# Fitting a nanobody to a YcfA-like protein

A surface that mixes strands and helices, with aromatic rings among charged groups, poses a chemical problem: a binder must cover the nonpolar parts without leaving polar atoms stripped of water and unpaired. Here that surface belonged to a YcfA-like protein from Cyanobacteriota, and the binder was a nanobody (VHH).

Target sequence: MTKLTKLVKRFLSEPSELRFSEVYSLLNAFGYQEIRSSGSHHIFRNAQGQNLVVPKTGGKMVKRTYIKQIVYFLELEKWYAEHQDET

Starting nanobody: EVQLVESGGGLVQPGGSLTLSCAASGFTLSNYIVAWYRQAPGKKRELVAGVLDDELLAYMDSVKGRFTISRDNAKNSVYLQMNSLRAEDTAVYYCAARDIDNRGKKYWGQGTLVTVSS

Predicted structure:
Amino acid sequence: MTKLTKLVKRFLSEPSELRFSEVYSLLNAFGYQEIRSSGSHHIFRNAQGQNLVVPKTGGKMVKRTYIKQIVYFLELEKWYAEHQDET
Amino acid sequence: EVQLVESGGGLVQPGGSLTLSCAASGFTLSNYIVAWYRQAPGKKRELVAGVLDDELLAYMDSVKGRFTISRDNAKNSVYLQMNSLRAEDTAVYYCAARDIDNRGKKYWGQGTLVTVSS
Repeated sequence: MTKLTKLVKRFLSEPSELRFSEVYSLLNAFGYQEIRSSGSHHIFRNAQGQNLVVPKTGGKMVKRTYIKQIVYFLELEKWYAEHQDET
Repeated sequence: EVQLVESGGGLVQPGGSLTLSCAASGFTLSNYIVAWYRQAPGKKRELVAGVLDDELLAYMDSVKGRFTISRDNAKNSVYLQMNSLRAEDTAVYYCAARDIDNRGKKYWGQGTLVTVSS
């Protein structure tokens, strides 16, 4: 199982929270770069001009609600099913 | 029967406005992430904007400041207000709803055509 596939699997478990650094790494792997932040809100953008807003709590963590949104908007379930054979 | 129904599409001139509606029947939208997608001929479907409760969570650069997504839980509906329309906004617009607590529950509408032309 690749490093990216393991990280996607952690997102698919939809934990109560993940470290912002883990969210940052996943979004970067899917082509999203942080372009700015405003307060606790971090905005990520891909080359197609799509934006995701990621709220950070306690300075370090991202809550389950936003993990679920990333899972849904990036279609990580479909991605994981298509990439399991790459291990 | 469970379904999402989009409405409000049509022909409009550049600079004009339209309001798209997405009404749910057979289920309640309140626990769903709702998003508008669009697909122009020959292109892949793309996310336009997405919301949970009244918080904007995802959007395209090209529609920021022109399009506003809103939800009316009493009407079990979501709206897309489209202002300052451009030819590039021409597409079939779809609404989609995904249950935040159950990943297997996702619904799509059949789409409504928006044509921006003089």

All structures, and all gains or losses in binding, were computed rather than measured. Each step modified the template, the best design so far. Numbering is sequential along each chain and follows no antibody scheme.

## Step 1

Engineered into the starting nanobody, A58Q + R98Y + D99F loosened predicted binding. Ala58 in CDR2 had rested against target Phe73, while in CDR3, Arg98 and the backbone of Asp99 had engaged target Tyr72. The variant had no reliable pose to reveal which substitution mattered, and the start remained the template.

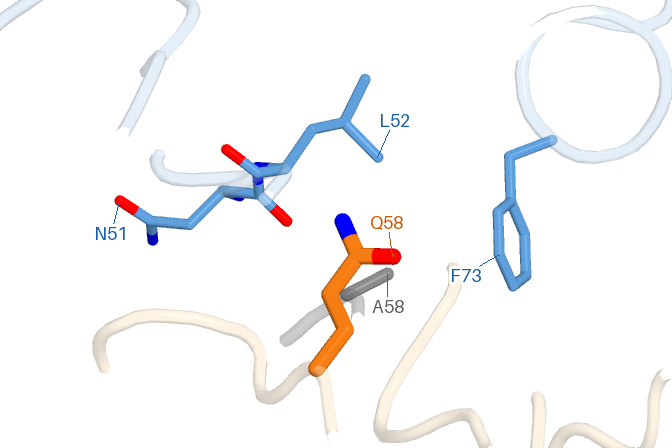
A58Q overlaid on the earlier pose, with the old side chain gray, the new one orange, and target Asn51, Leu52 and Phe73 blue. Only one of the repeated predictions is pictured each time, with dashes for its possible hydrogen bonds; the text follows the consensus of the predictions, so the two can differ.

## Step 2

Once I33T + A35V + D53N was made, the modelled interaction was greatly strengthened. In CDR1, Thr33 kept isoleucine's contacts with target Gln69, Tyr72 and Phe73 and added a hydrogen bond to Gln69. Val35 reached both rings, whereas alanine had only grazed Phe73. Binder position 53 made no steady contact before or after.

A hydroxyl beside the amide and more hydrocarbon beside the rings plausibly explained the gain, although neither was tested alone. This variant became the template.

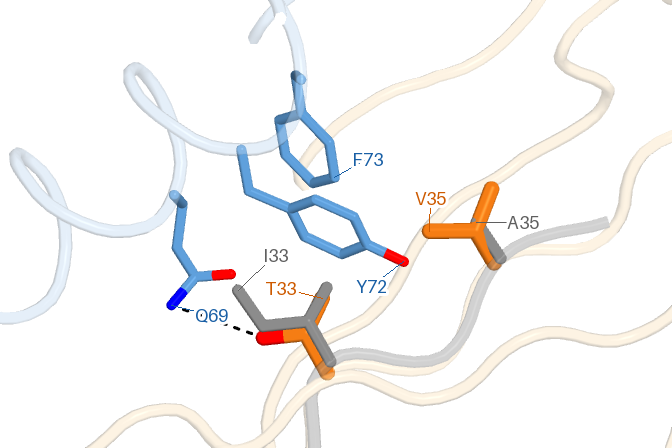
I33T and A35V with target Gln69, Tyr72 and Phe73.

## Step 3

E55D + Y59F + R103K counted as a predicted loss. Glu55 in CDR2 had hydrogen-bonded to target His41 and Tyr66, but aspartate held neither. Arg103 in CDR3 had bonded to the target's Leu12 backbone and formed a salt bridge with its Glu14, which lysine scarcely reached. Phe59 retained tyrosine's contacts. Conserving charge was apparently insufficient where reach and shape mattered.

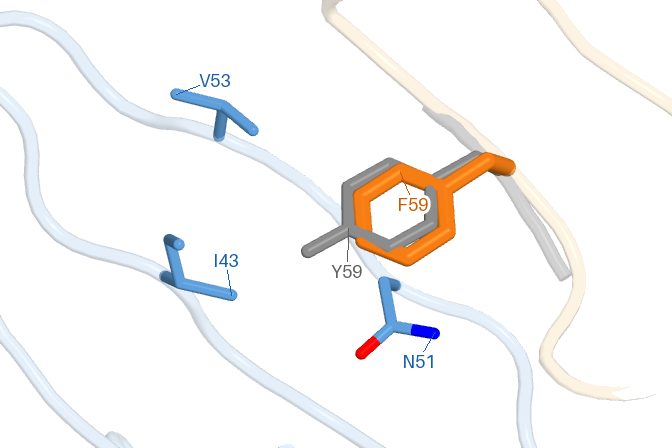
Y59F with target Ile43, Asn51 and Val53.

## Step 4

When introduced into the template, V35A + L56P + D101N severely impaired predicted binding. No dependable pose emerged, but alanine removed methyl groups that had met target Tyr72 and Phe73, and asparagine removed the charge paired with target Lys68. Proline at binder position 56 may also have distorted the CDR2 backbone.

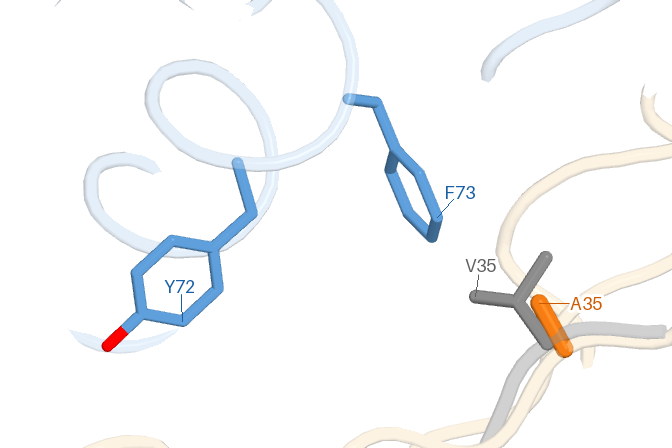
V35A with target Tyr72 and Phe73.

## Step 5

Built into the same template, L56G + L57V + R103T greatly loosened computed binding. Binder Leu57 had paired its backbone with target Val53 and laid its side chain against Pro55, Tyr66, Gln69 and Phe73. The new geometry was uncertain, but a shorter valine beside a flexible glycine could have unsettled this arrangement, and threonine could not replace the salt bridge of binder Arg103.

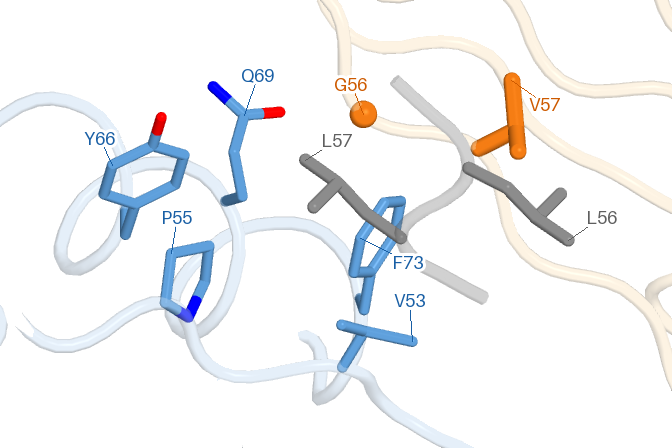
L57V and L56G overlaid on the earlier pose, with target Val53, Pro55, Tyr66, Gln69 and Phe73.

## Step 6

With Y59F + R98K + D101E in place, the predicted interaction was strengthened. Phe59 kept the backbone bonds to target Asn51 and added contact with Val53. Lys98 still lay against target Tyr72 but lost arginine's salt bridge to Glu77, while Glu101 preserved the one to target Lys68. Binder Lys106 also gained contact with Tyr72. These modest shifts offered no single explanation, but the variant became the template.

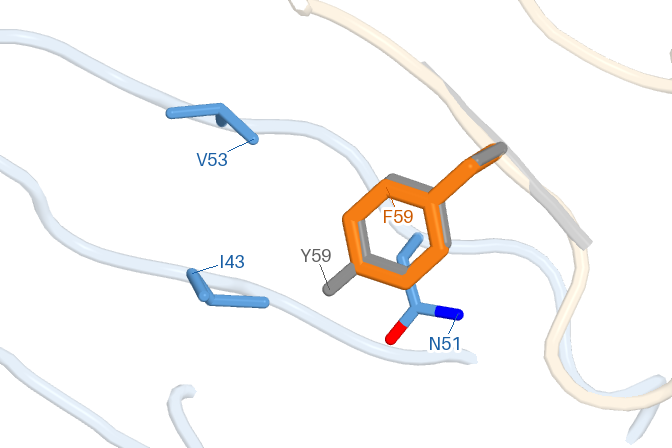
Y59F with target Ile43, Asn51 and Val53.

## Step 7

F59Y + K98R + N102D proved a predicted winner and was carried forward. Lys98 had touched only target Tyr72; the restored arginine also formed a salt bridge with Glu14 and a hydrogen bond to the Lys68 backbone, despite lying near that lysine's positive charge. Tyr59 gave up contact with target Val53. Elsewhere, binder Arg45 gained a salt bridge to target Glu75, and binder Glu101 lost its own.

Asp102, like the asparagine before it, made no steady contact and may have acted through the shape of CDR3. Because the other two substitutions reversed parts of a favorable step, neither was shown to be beneficial in itself.

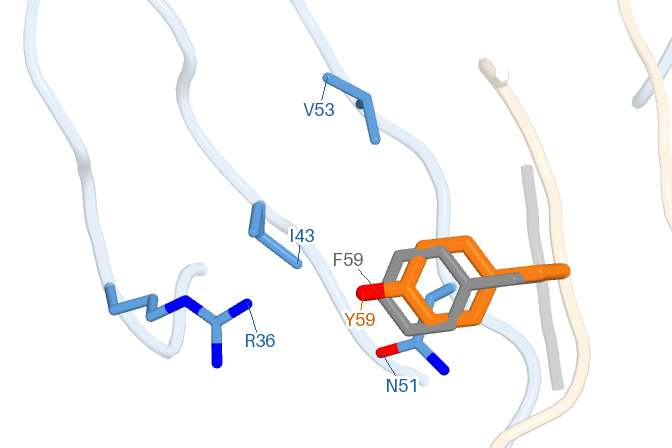
F59Y with target Arg36, Ile43, Asn51 and Val53.

## Step 8

When introduced into the new template, Y59S + A97M + R103K sharply impaired modelled binding. Ser59 kept the backbone pairing with target Asn51 but lost tyrosine's other contacts there. Lys103 lost arginine's salt bridges to target Glu14 and Glu77 and its bond to Leu12. A new backbone hydrogen bond from Met97 to target Tyr72 apparently did not compensate.

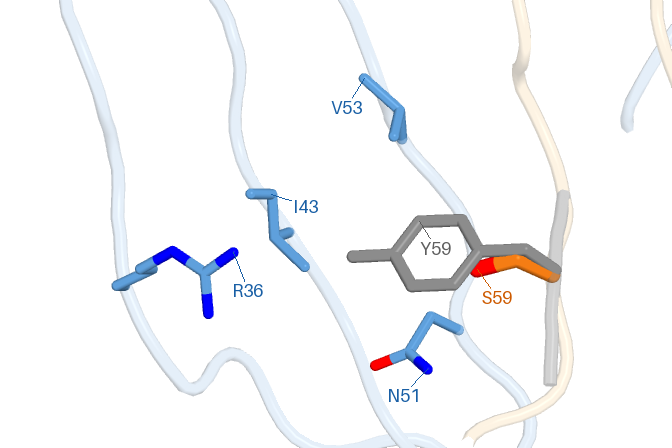
Y59S with target Arg36, Ile43, Asn51 and Val53.

## Step 9

Engineered into the template, T33S + L57Y + R98F greatly loosened predicted binding. Ser33 still bonded to target Gln69 but, lacking threonine's methyl group, no longer touched Tyr72 or Phe73. Tyr57 kept its backbone pairing and bonded to Gln69, yet lost most of leucine's packing. Phe98 retained only the Tyr72 contact. Poorer packing and a missing charge probably outweighed the new contacts.

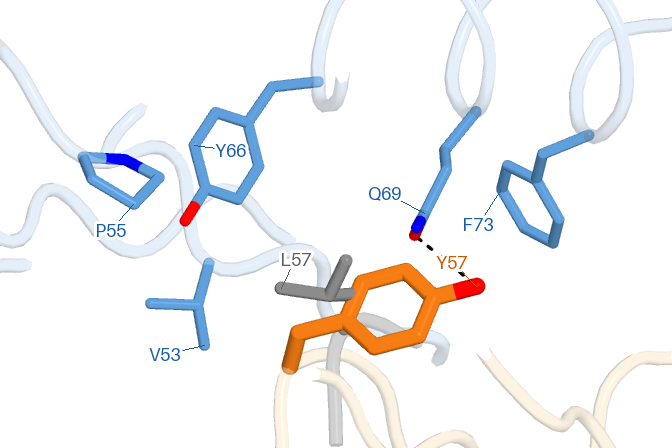
L57Y with target Val53, Pro55, Tyr66, Gln69 and Phe73.

## Step 10

Once T33R + L57M + R98W was made, the computed interaction was badly undermined, leaving no trustworthy pose. Arginine was probably too large for the space that Thr33 had occupied beside target Gln69, Tyr72 and Phe73. Methionine lacked leucine's branched shape, and tryptophan could not form a salt bridge with target Glu14.

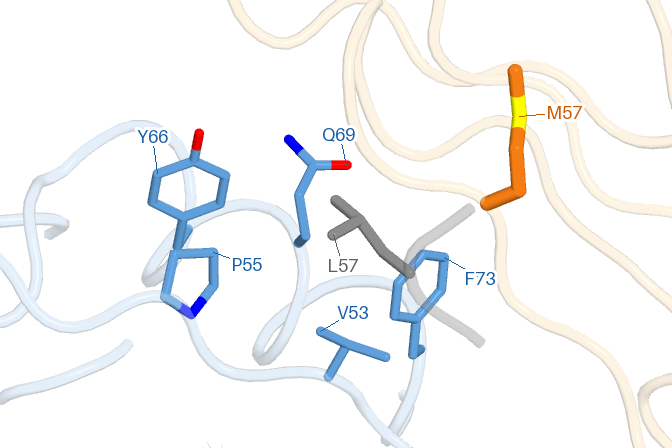
L57M overlaid on the earlier pose, with target Val53, Pro55, Tyr66, Gln69 and Phe73.

## Step 11

L57Q + A58V + R98Y amounted to a large predicted loss. Binder Leu57 and Ala58 had both leaned on target Phe73, so a polar amide and a bulkier neighbor may have suited that ring poorly. Tyrosine also removed the charge of binder Arg98. The variant could not be placed reliably enough to check these ideas.

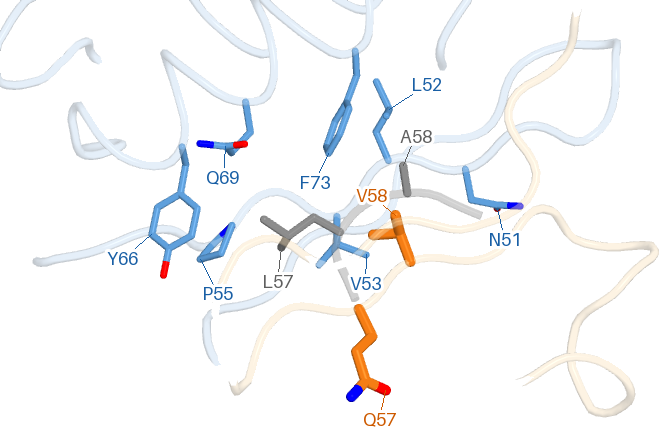
L57Q and A58V overlaid on the earlier pose, with target residues including Val53, Tyr66 and Phe73.

## Step 12

When introduced together, G50K + A97V + R98G severely impaired predicted binding and left the pose unresolved. Binder Gly50 and Ala97 had just brushed target Phe73 and Tyr72, respectively, so larger residues may have crowded the rings. Glycine at position 98 deleted the side chain that had reached target Glu14.

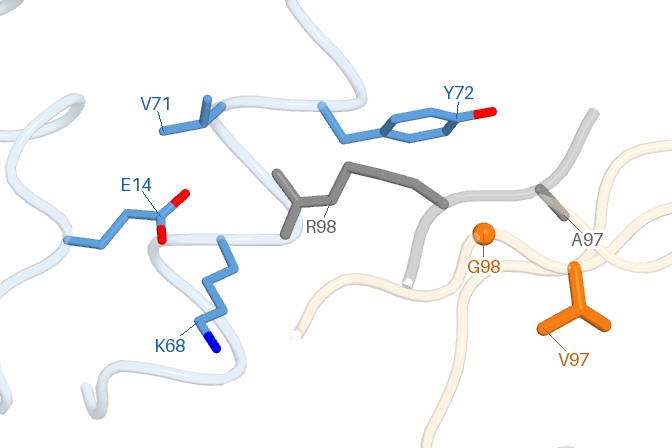
R98G and A97V with target Glu14, Lys68, Val71 and Tyr72.

## Step 13

Built into the template, Y59N + A96W + R98W greatly weakened modelled binding. Tyr59 had rested on target Asn51, Ala96 had skimmed target Tyr72, and Arg98 had lain against that same ring. Two tryptophans may have overfilled this part of CDR3, although no firm pose was available to show it.

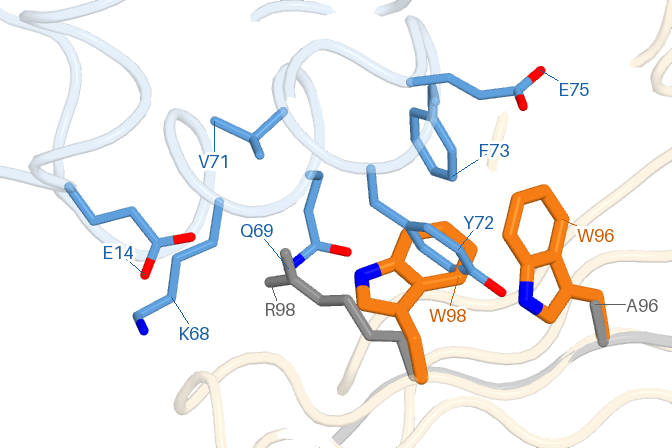
R98W and A96W overlaid on the earlier pose, with target residues including Glu14, Lys68 and Tyr72.

## Step 14

After E55S + L57F + R98L, the predicted interaction was much weaker. Ser55 lost the hydrogen bonds to target His41 and Tyr66, Phe57 kept only its backbone pairing with target Val53, and Leu98 touched only target Tyr72. Binder Thr33 and Val35 also lost aromatic contacts. As in step 9, a ring at position 57 did not reproduce leucine's packing, suggesting that shape mattered alongside hydrophobicity.

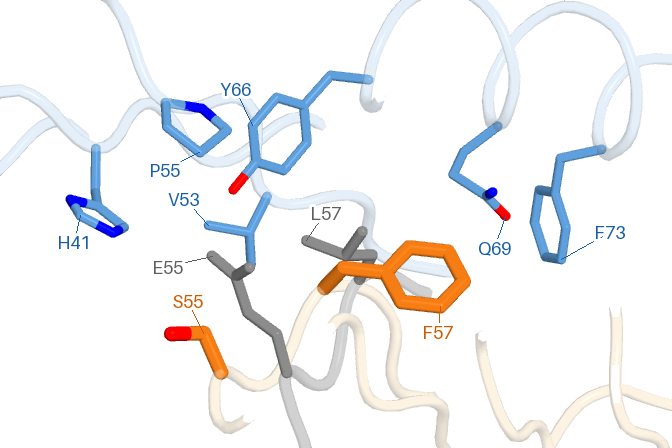
L57F and E55S with target residues including His41, Val53 and Tyr66.

## Step 15

G50H + E55T + R98N ranked as a heavy loss in computed binding. With no credible pose, only the old contacts offered clues. Histidine may have crowded target Phe73, threonine was probably too short to reach target His41 and Tyr66, and asparagine offered target Glu14 no opposite charge.

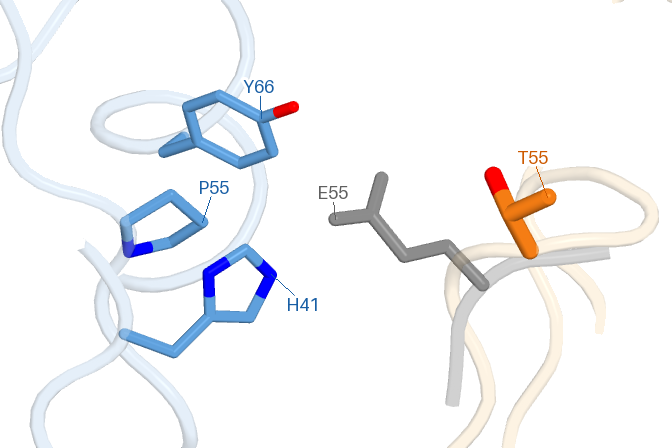
E55T overlaid on the earlier pose, with target His41, Pro55 and Tyr66.

## Step 16

When introduced into the template, G50K + Y59K + A97S strongly impaired predicted binding, and the new contacts could not be assigned. Lys50 may have forced bulk and charge against target Phe73. Lys59 removed a ring beside target Asn51, while Ser97 added polarity near target Tyr72.

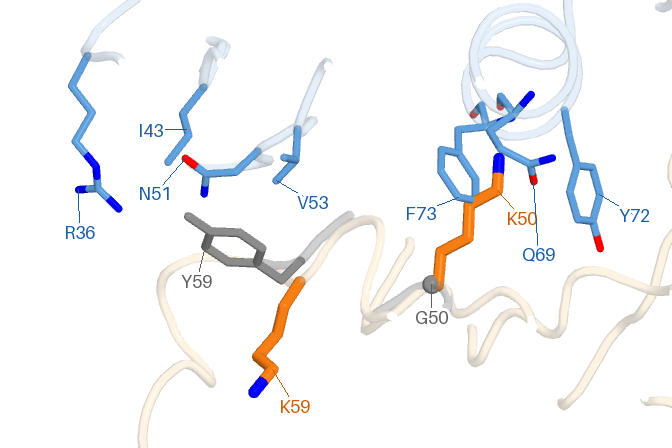
Y59K and G50K overlaid on the earlier pose, with target residues including Arg36, Asn51 and Phe73.

## Step 17

Engineered into the template, T33Y + A58G + I100L greatly loosened predicted binding and gave no settled pose. Tyrosine probably exceeded the room available to Thr33 beside target Gln69, and glycine removed the methyl group next to target Phe73. Binder Ile100 had made only glancing contact with target Lys68.

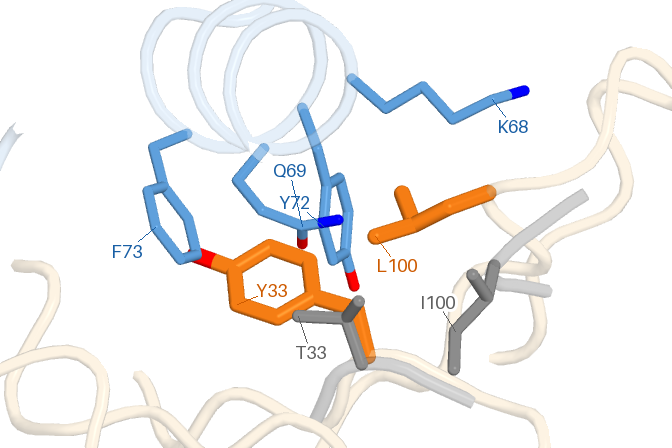
T33Y and I100L overlaid on the earlier pose, with target Lys68, Gln69, Tyr72 and Phe73.

## What the predictions favored

The best design came from step 7 and differed from the start by I33T + A35V + D53N + D101E + N102D. Its predicted binding was far better, and its interface was modelled with confidence.

Final sequence: EVQLVESGGGLVQPGGSLTLSCAASGFTLSNYTVVWYRQAPGKKRELVAGVLNDELLAYMDSVKGRFTISRDNAKNSVYLQMNSLRAEDTAVYYCAARDIEDRGKKYWGQGTLVTVSS

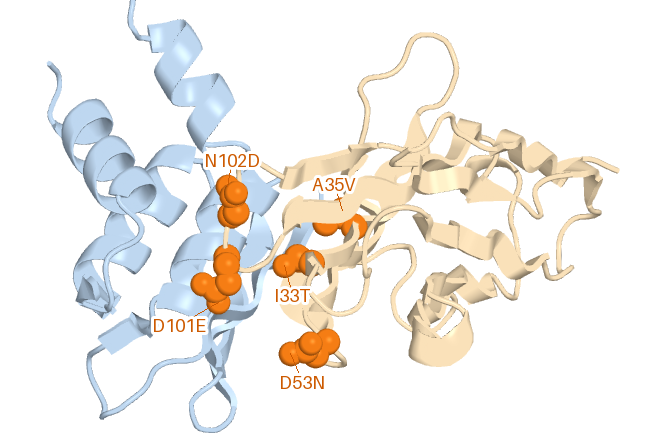
The final complex, with the target pale blue, the binder pale orange, and side chains differing from the start as orange spheres.

Because substitutions came in groups, the preferences at each position remained inferences. Around target Gln69, Tyr72 and Phe73, the predictions favored compact, closely fitting binder residues: Thr33 with both hydroxyl and methyl, aliphatic Val35 and Leu57, and small Gly50 and Ala58. Along the target strand, binder positions 57, 59 and 61 paired backbones with Val53, Asn51 and Gly49, and either tyrosine or phenylalanine served at 59.

Around this core, long polar side chains were favored: Glu55 for target His41 and Tyr66, Arg103 for target Glu14 and Glu77, and a positive residue at 98. The changes to avoid, judging by the variants predicted to bind worse, were bulk at binder positions 33 or 50, rings or polar groups at 57, shortening at 55 or 103, and loss of the charge at 98.